Researcher: A tryptophan on a loop near the end of the chain stands out at this site on our target, the ribose operon repressor of Enterobacteriaceae.

The target sequence is MMDWAPFDGDSDLIQDNSLLGGDLATQYLIDKGHTRIACITGPLDKTPARLRLEGYRAAMKRAGLNIPDGYEVTGDFEFNGGFDAMRQLLSHPLRPQAVFTGNDAMAVGVYQALYQAELQVPQDIAVIGYDDIELASFMTPPLTTIHQPKVNWGSWRLMYSSIG

The starting minibinder, 92 residues long, is SLLLAAQGLTPAEVLAEMDEIEADYERKMAKLKKEFQRILAKNRKEMARRGGAKVEDSVKRNARYMRRQIRETKAKHEAKFAELDALMRAVL

This is the structural model for those sequences.
């Protein structure tokens, strides 16, 4: 059973795990042996997008890895932004080995861009997303994603198993 | 227990309803997954036939539609679950 985050209706404001989530997503890619890791961000006028980017930067700095110019591309938390950002990354003279997308909706666009470029996930470019475990599971191949659930569907049976 | 009595439910009936909500959610998500994958496969074929240089507006609309359906289904089932969970927690 995973530890619960505090849940009181305002948990985004009280416990913002976006910084940690961006760090963990990037560290996962680093642990897989990737060194050229790009980030497709959400709109940077939104706090979660900025914090996930800062988490990415923190993990790269901690690992001593360089972030080439053009490896941080601003998306929009939507399919189109992810698609356009991935195409921009594919035009970069130094192709990334892996991409952290700031949410799973943009990852749908990333997968389409990679498909059109005839590139395979994860063999040619690894992809990690964020926050939408259902959508991530629908992808082909399934998308690795960082998820911080407020309610764990699987735990309710254990919580109430002793009630007759 | 007063909350459960006011609703006319036993704890066993609440647990049975929680099971049904979970099962219905899983059925609906499996259906959405199949529909999502079918739409993506169709769009991949169409784009490949055209040389793959352009994302059609239908691909963009289908992605937004599917995300909305997933979000709405999840929200509806989580709301029902939260109501029953609150009733059960009242008896603990």
């Amino acid at each position: 059973m995973m530890d619960w985050a505090p849940f009181d209706g305002d948990s985004d404001l009280i416990q913002d795990n976006s910084l940690l989530g961006g760090d963990l997503a990037t560290q996962y890619l680093i642990d897989k042996g990737h060194t050229r890791i790009a980030c497709i961000t959400g709109p940077l006028d939104k706090t979660p997008a900025r914090l996930r980017l800062e988490g990415y930067r923190a993990a790269m700095k901690r690992a001593g890895l360089n972030i080439p110019d053009g490896y941080e591309v601003t998306g929009d938390f939507e399919f189109n932004g992810g698609f356009d950002a991935m195409r921009q990354l594919l035009s970069h003279p130094l192709r990334p080995q892996a991409v952290f997308t700031g949410n799973d909706a943009m990852a749908v666009g990333v997968y389409q861009a990679l498909y059109q470029a005839e590139l395979q996930v994860p063999q040619d470019i690894a992809v990690i997303g964020y926050d939408d475990i259902e959508l991530a599971s629908f992808m082909t191949p399934p998308l690795t994603t960082i998820h911080q659930p407020k309610v764990n569907w699987g735990s309710w049976r254990l919580m109430y198993s002793s009630i007759g | 227990s007063l909350l459960l009595a006011a609703q006319g439910l036993t704890p066993a009936e609440v647990l049975a309803e929680m099971d049904e909500i979970e099962a219905d959610y899983e059925r609906k998500m499996a259906k959405l997954k199949k529909e999502f994958q079918r739409i993506l496969a169709k769009n991949r074929k169409e784009m490949a036939r055209r040389g793959g240089a352009k994302v059609e507006d239908s691909v963009k609309r289908n992605a937004r539609y599917m995300r909305r359906q997933i979000r709405e289904t999840k929200a509806k089932h989580e709301a029902k679950f939260a109501e029953l969970d609150a009733l059960m927690r009242a008896v603990l």

Modeller: The binder meets the site mainly through its second and third helices. All structures and effects on binding here are computed, and none has been tested experimentally. Each round is compared with the parent, the best design so far.

Researcher: What comes of changing the binder's methionine 18 to phenylalanine and methionine 29 to valine? In the second helix, Met18 rests on target Trp156 and Tyr160, and Met29 on target Glu134.

Modeller: Computed binding goes down sharply, and the binder cannot be placed reliably. Both replacements are less flexible than methionine and may fit poorly, but their effects cannot be separated.

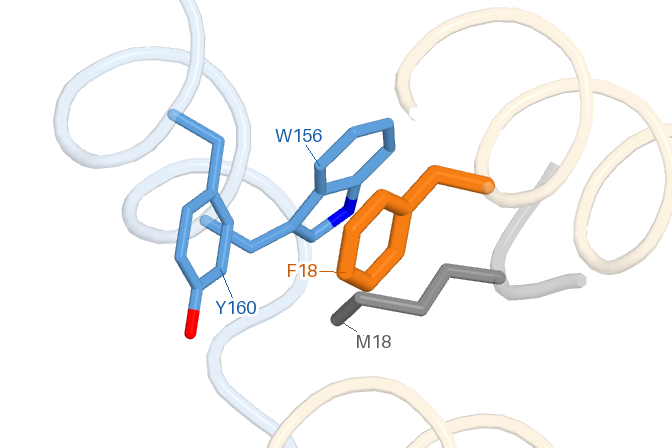
Methionine 18 to phenylalanine, with the old side chain gray, the new one orange, and target Trp156 and Tyr160 blue. In every panel, a dashed line is a polar contact in that particular model; the discussion ignores those that don't recur across predictions.

Researcher: And glycine 52 to histidine, in a loop where its backbone hydrogen-bonds to target Gln116?

Modeller: That is predicted to be neutral, so the parent stays. The hydrogen bond goes, while binder His52 and Met47 replace Val55 against target Phe83, probably an even trade.

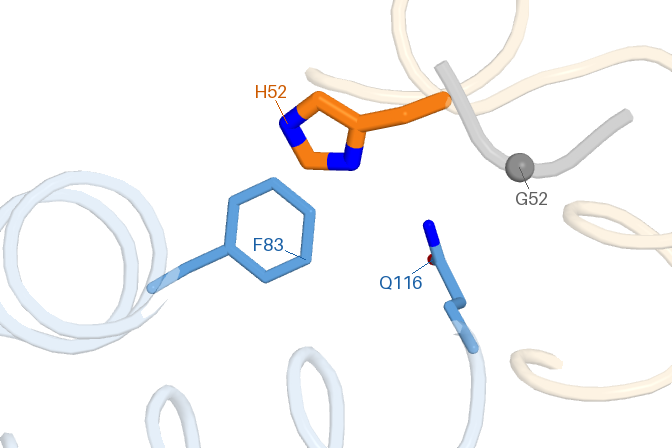
Glycine 52 to histidine near target Phe83 and Gln116, with the old binder laid onto the new pose.

Researcher: In the third helix, binder Phe81 lies against target Trp153 and Trp156. What about phenylalanine 81 to tyrosine?

Modeller: Predicted affinity is about the same. Tyrosine keeps target Trp153 and hydrogen-bonds to the backbone there and at Asn152, but leaves Trp156. The new bonds may offset the lost packing.

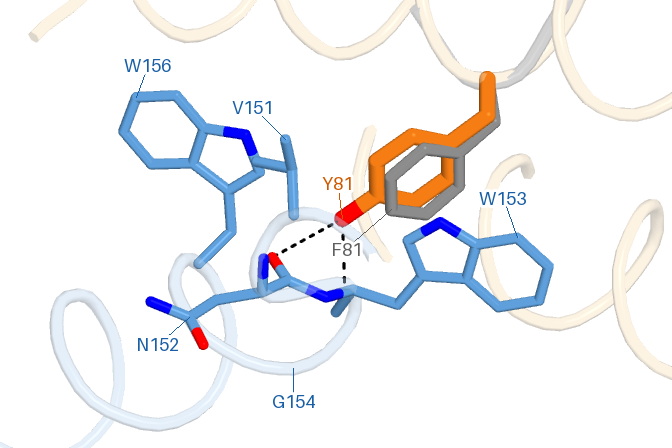
Phenylalanine 81 to tyrosine, with target Asn152, Trp153 and Trp156.

Researcher: Further along, arginine 89 to asparagine? The arginine only grazes target Met159 and Tyr160.

Modeller: Computed binding holds steady. Asparagine just brushes target Trp156, so neither side chain seems to contribute much.

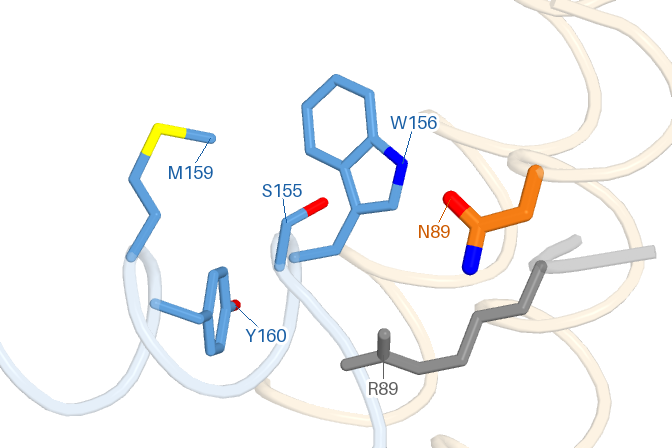
Arginine 89 to asparagine, with target Trp156, Met159 and Tyr160.

Researcher: What about isoleucine 70 to lysine, where the third helix leans on target Phe138?

Modeller: It is predicted to be strongly deleterious, and no dependable complex emerges. A charged side chain is probably a poor substitute for compact hydrocarbon against that ring.

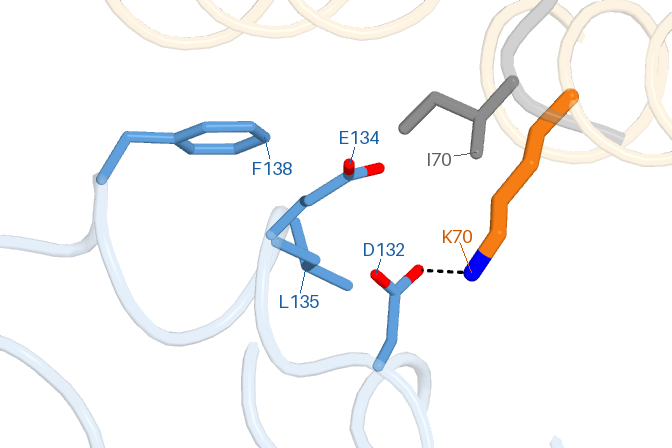
Isoleucine 70 to lysine, with target Glu134, Leu135 and Phe138.

Researcher: Binder Phe36, in the second helix, sits among target Val108, Leu135, Phe138 and Met139. How does phenylalanine 36 to leucine fare?

Modeller: Predicted affinity decreases greatly, leaving the binder's position uncertain. Leucine is still hydrophobic, which suggests that this patch needs the size or flat shape of the ring.

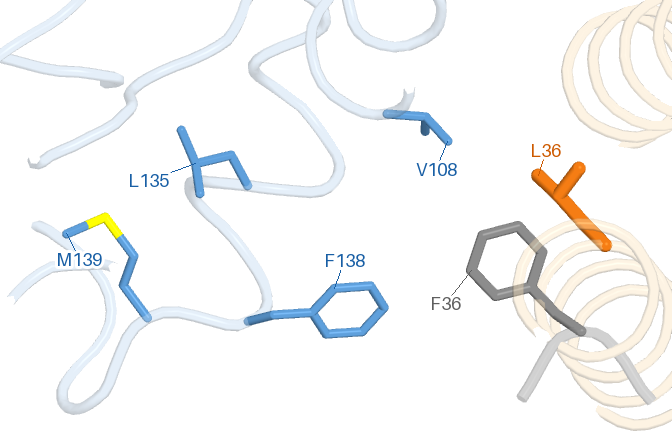
Phenylalanine 36 to leucine, with target Val108, Leu135, Phe138 and Met139.

Researcher: And leucine 15 to isoleucine, early in that helix, against target Trp156 and Tyr160?

Modeller: The two are comparable by the score. Isoleucine touches the same rings, which apparently accept either branching pattern.

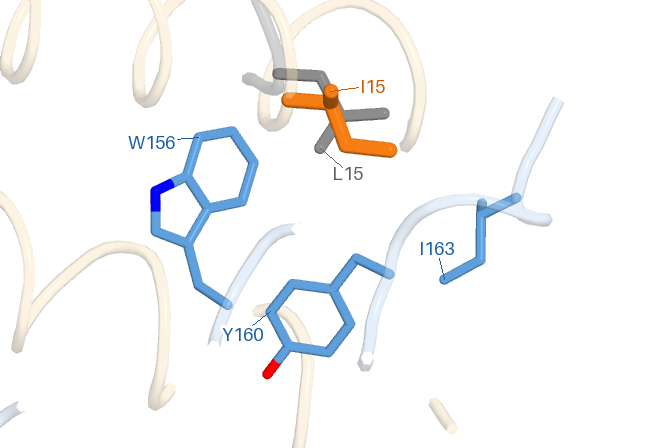
Leucine 15 to isoleucine, with target Trp156, Tyr160 and Ile163.

Researcher: Binder Lys33, also in the second helix, contacts target Phe138. What does lysine 33 to leucine do?

Modeller: It is predicted to diminish binding. There is no trustworthy arrangement to inspect, but lysine's long, unbranched chain may lie along the ring better than a branched one can.

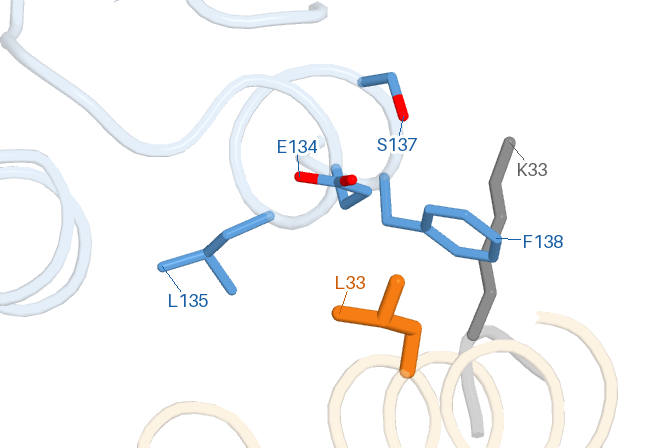
Lysine 33 to leucine, with target Ser137 and Phe138.

Researcher: What about arginine 49 to alanine? It sits late in that helix, with no lasting target contact.

Modeller: The change is predicted to be neutral. Alanine also stays clear of the target, which likely explains the tolerance.

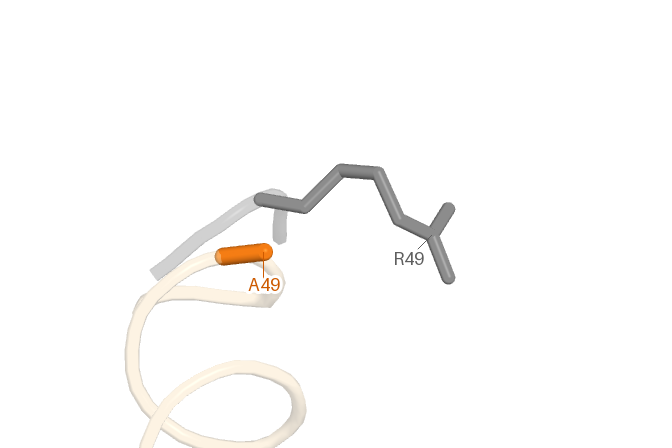
Arginine 49 to alanine, with no target residue near enough to draw.

Researcher: And tyrosine 25 to phenylalanine? This second-helix tyrosine hydrogen-bonds to target Glu134.

Modeller: Computed binding is essentially unchanged. Without the hydroxyl, the ring makes no consistent contact, so that bond appears dispensable.

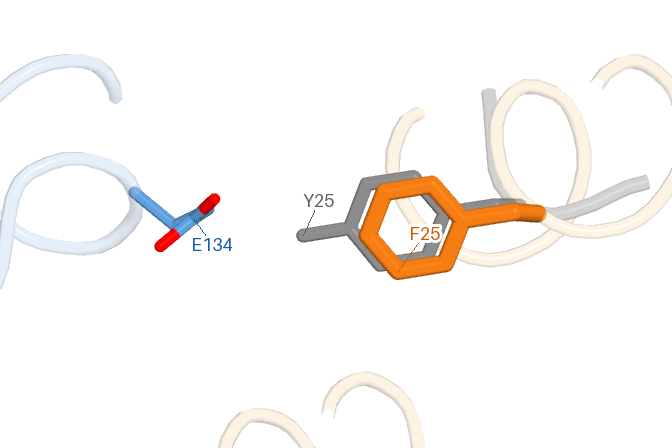
Tyrosine 25 to phenylalanine, with target Glu134.

Researcher: In the same helix, binder Arg44 lies against target Tyr115 and hydrogen-bonds to it through its own backbone. What follows from arginine 44 to isoleucine?

Modeller: It is inferior by the score, with no well-defined docking, so the starting design remains the parent. Isoleucine may be too short to cover the ring, and it is also less suited to a helix.

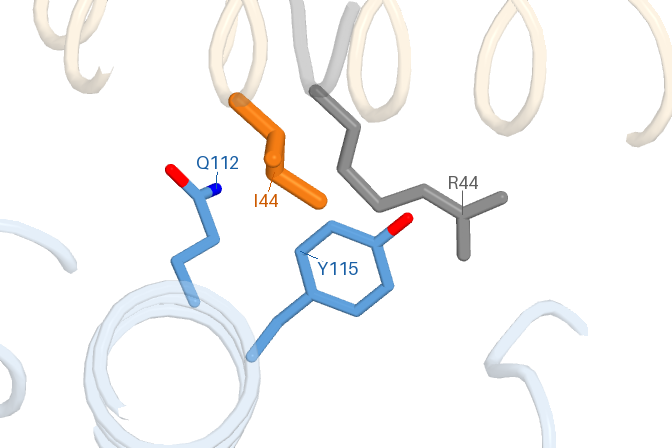
Arginine 44 to isoleucine, with target Gln112 and Tyr115.

Researcher: One helical turn earlier, binder Leu40 has no stable target contact. What about leucine 40 to tryptophan?

Modeller: Predicted affinity increases, and this becomes the parent. Trp40 reaches target Phe79 and Val108, so the larger ring probably fills hydrophobic space that leucine leaves open.

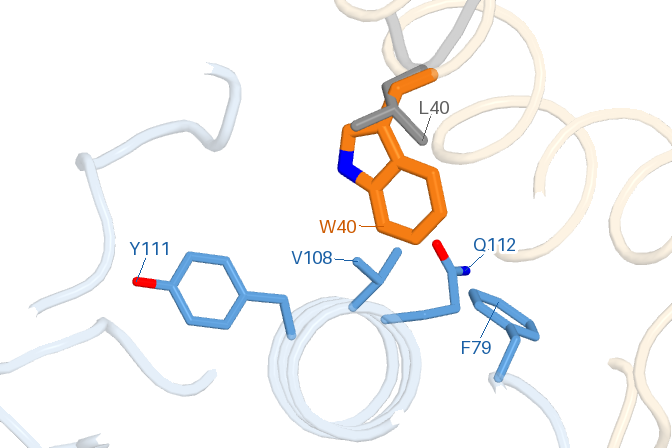
Leucine 40 to tryptophan, with target Phe79, Val108, Tyr111 and Gln112.

Researcher: What about glutamate 22 to glutamine with lysine 33 to isoleucine? In the second helix, Glu22 touches target Trp153 and forms a salt bridge with target Arg157, while Lys33 meets target Phe138.

Modeller: Together they are predicted to diminish binding severely, and the model finds no convincing placement. Losing the charge pair could matter, as could branching at position 33, but this round isolates neither.

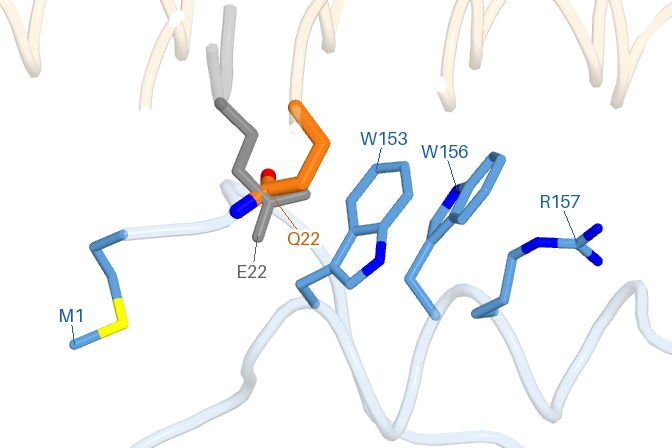
Glutamate 22 to glutamine, with target Trp153, Trp156 and Arg157.

Researcher: In the third helix, binder Arg67 forms a salt bridge with target Glu78 and touches target Ala105. How does arginine 67 to aspartate fare?

Modeller: Computed binding goes down steeply, and the bound geometry is unclear. Aspartate would put a negative charge near target Glu78 and a partly nonpolar surface, both probably unfavorable.

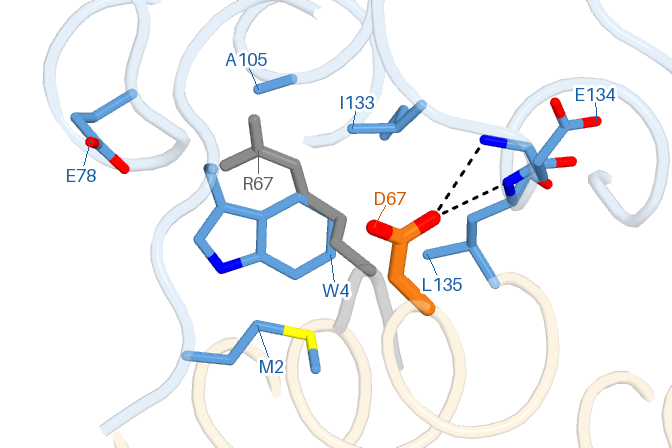
Arginine 67 to aspartate, with target Glu78, Ala105, Glu134 and Leu135.

Researcher: And arginine 67 to leucine, together with proline 11 to valine? The proline, early in the second helix, touches target Ile163.

Modeller: The pair is predicted to be beneficial, and both join Trp40 in the parent. Val11 keeps target Ile163, while Leu67 gives up the salt bridge and nestles against target Ala105 and Leu135. Binder Glu56 also gains a salt bridge with target Arg87. Nonpolar packing plausibly suits position 67, though neither change can take the credit alone.

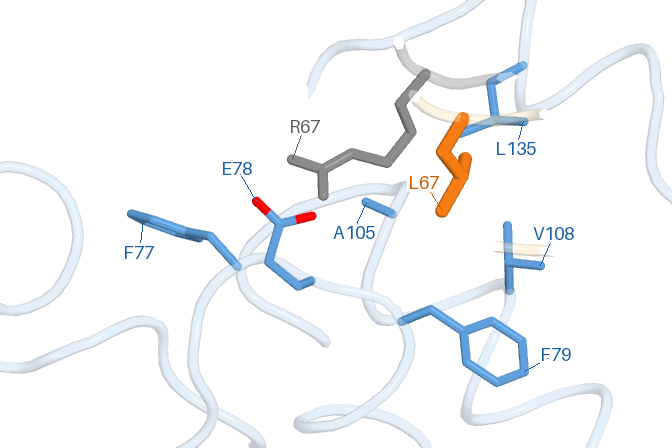
Arginine 67 to leucine, with target Glu78, Ala105 and Leu135.

Researcher: Binder Asp19, in the second helix, touches target Trp156 and pairs with target Arg157. What does aspartate 19 to arginine do?

Modeller: It is predicted to be neutral, and the parent stays. Arginine keeps the tryptophan contact but brings a like charge close to target Arg157. The contacts do not explain why that costs so little.

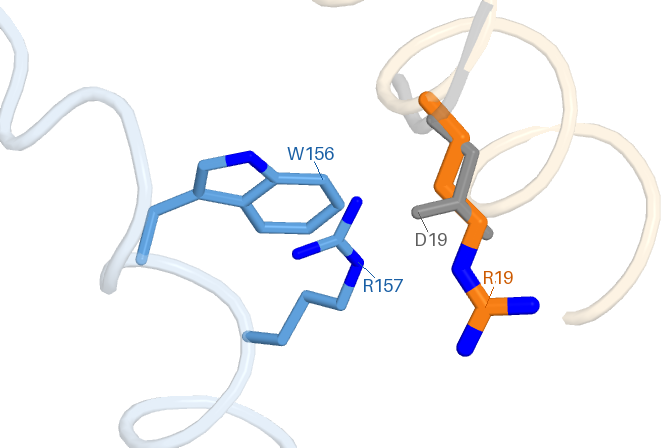
Aspartate 19 to arginine, with target Trp156 and Arg157.

Researcher: What about alanine 63 to isoleucine, where the third helix meets target Phe79?

Modeller: Computed binding goes up, and the change is carried forward. Ile63 spans target Phe79 and Gln112, and binder Trp40 and Leu67 now reach target Met139 and Val108, respectively. Some other contacts go, but the added bulk probably makes a snugger fit.

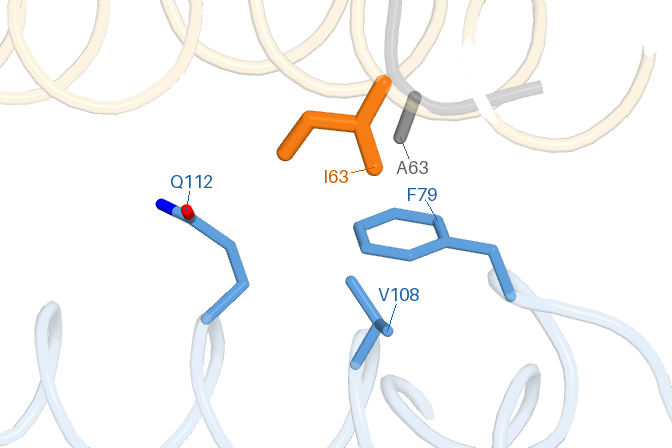
Alanine 63 to isoleucine, with target Phe79, Val108 and Gln112.

Researcher: And lysine 74 to tyrosine with phenylalanine 81 to isoleucine, both in the third helix? Lys74 forms salt bridges with target Asp132 and Glu134, and Phe81 contacts target Val151, Trp153 and Trp156.

Modeller: That variant is far inferior by the score. Tyr74 instead touches and hydrogen-bonds to target Lys150, and Ile81 retains only target Trp153. Lost charge pairing, reduced aromatic packing or both may be responsible.

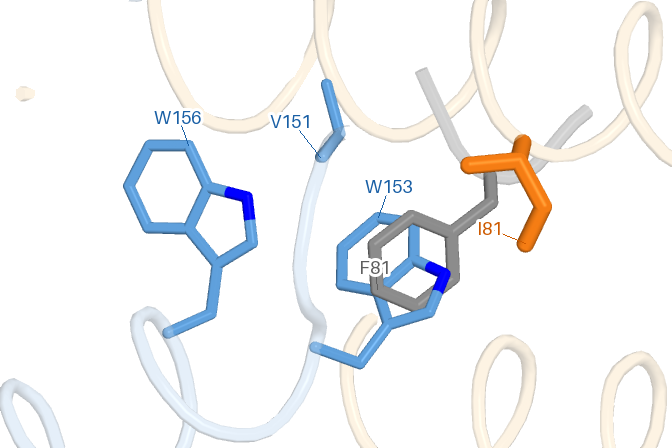
Phenylalanine 81 to isoleucine, with target Val151, Trp153 and Trp156.

Researcher: Which design ranks highest overall?

Modeller: The one combining proline 11 to valine, leucine 40 to tryptophan, alanine 63 to isoleucine and arginine 67 to leucine. It is far superior to the start by the score, and its interface is predicted with confidence.

Its sequence is SLLLAAQGLTVAEVLAEMDEIEADYERKMAKLKKEFQRIWAKNRKEMARRGGAKVEDSVKRNIRYMLRQIRETKAKHEAKFAELDALMRAVL

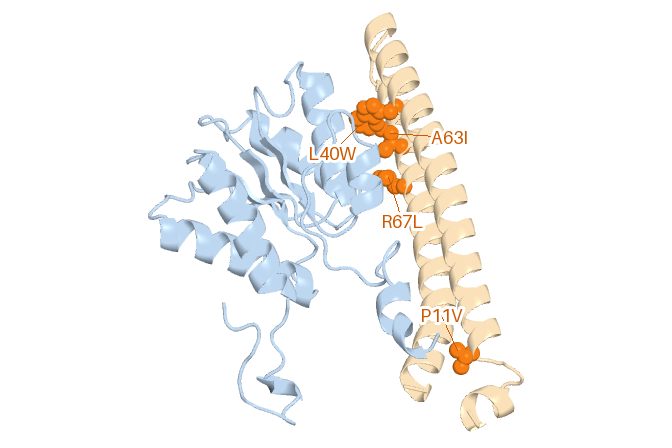
The final complex, with the target pale blue, the binder pale orange and side chains that differ from the start as orange spheres.

Researcher: So what does this target want from a binder?

Modeller: The predictions favor hydrophobic bulk over target Phe79, Val108, Leu135 and Met139. The binder supplies it with large aromatics at 36 and 40, isoleucine at 63 and leucine at 67, although that leucine is assessed only alongside Val11. They also favor keeping binder Ile70 and Lys33 against target Phe138, and the long Arg44 against target Tyr115.

Binder Met18, Glu22 and Phe81 around the target's tryptophans, and binder Met29 and Lys74 by target Glu134, look worth retaining, though the evidence comes from paired changes. Binder positions 15, 19, 25, 49, 52 and 89 tolerate the replacements tried, and 81 accepts tyrosine.

The predictions argue against shrinking the ring at 36, placing a negative charge at 67 or a positive one at 70, and swapping the long side chains at 33 and 44 for shorter, branched hydrophobic ones.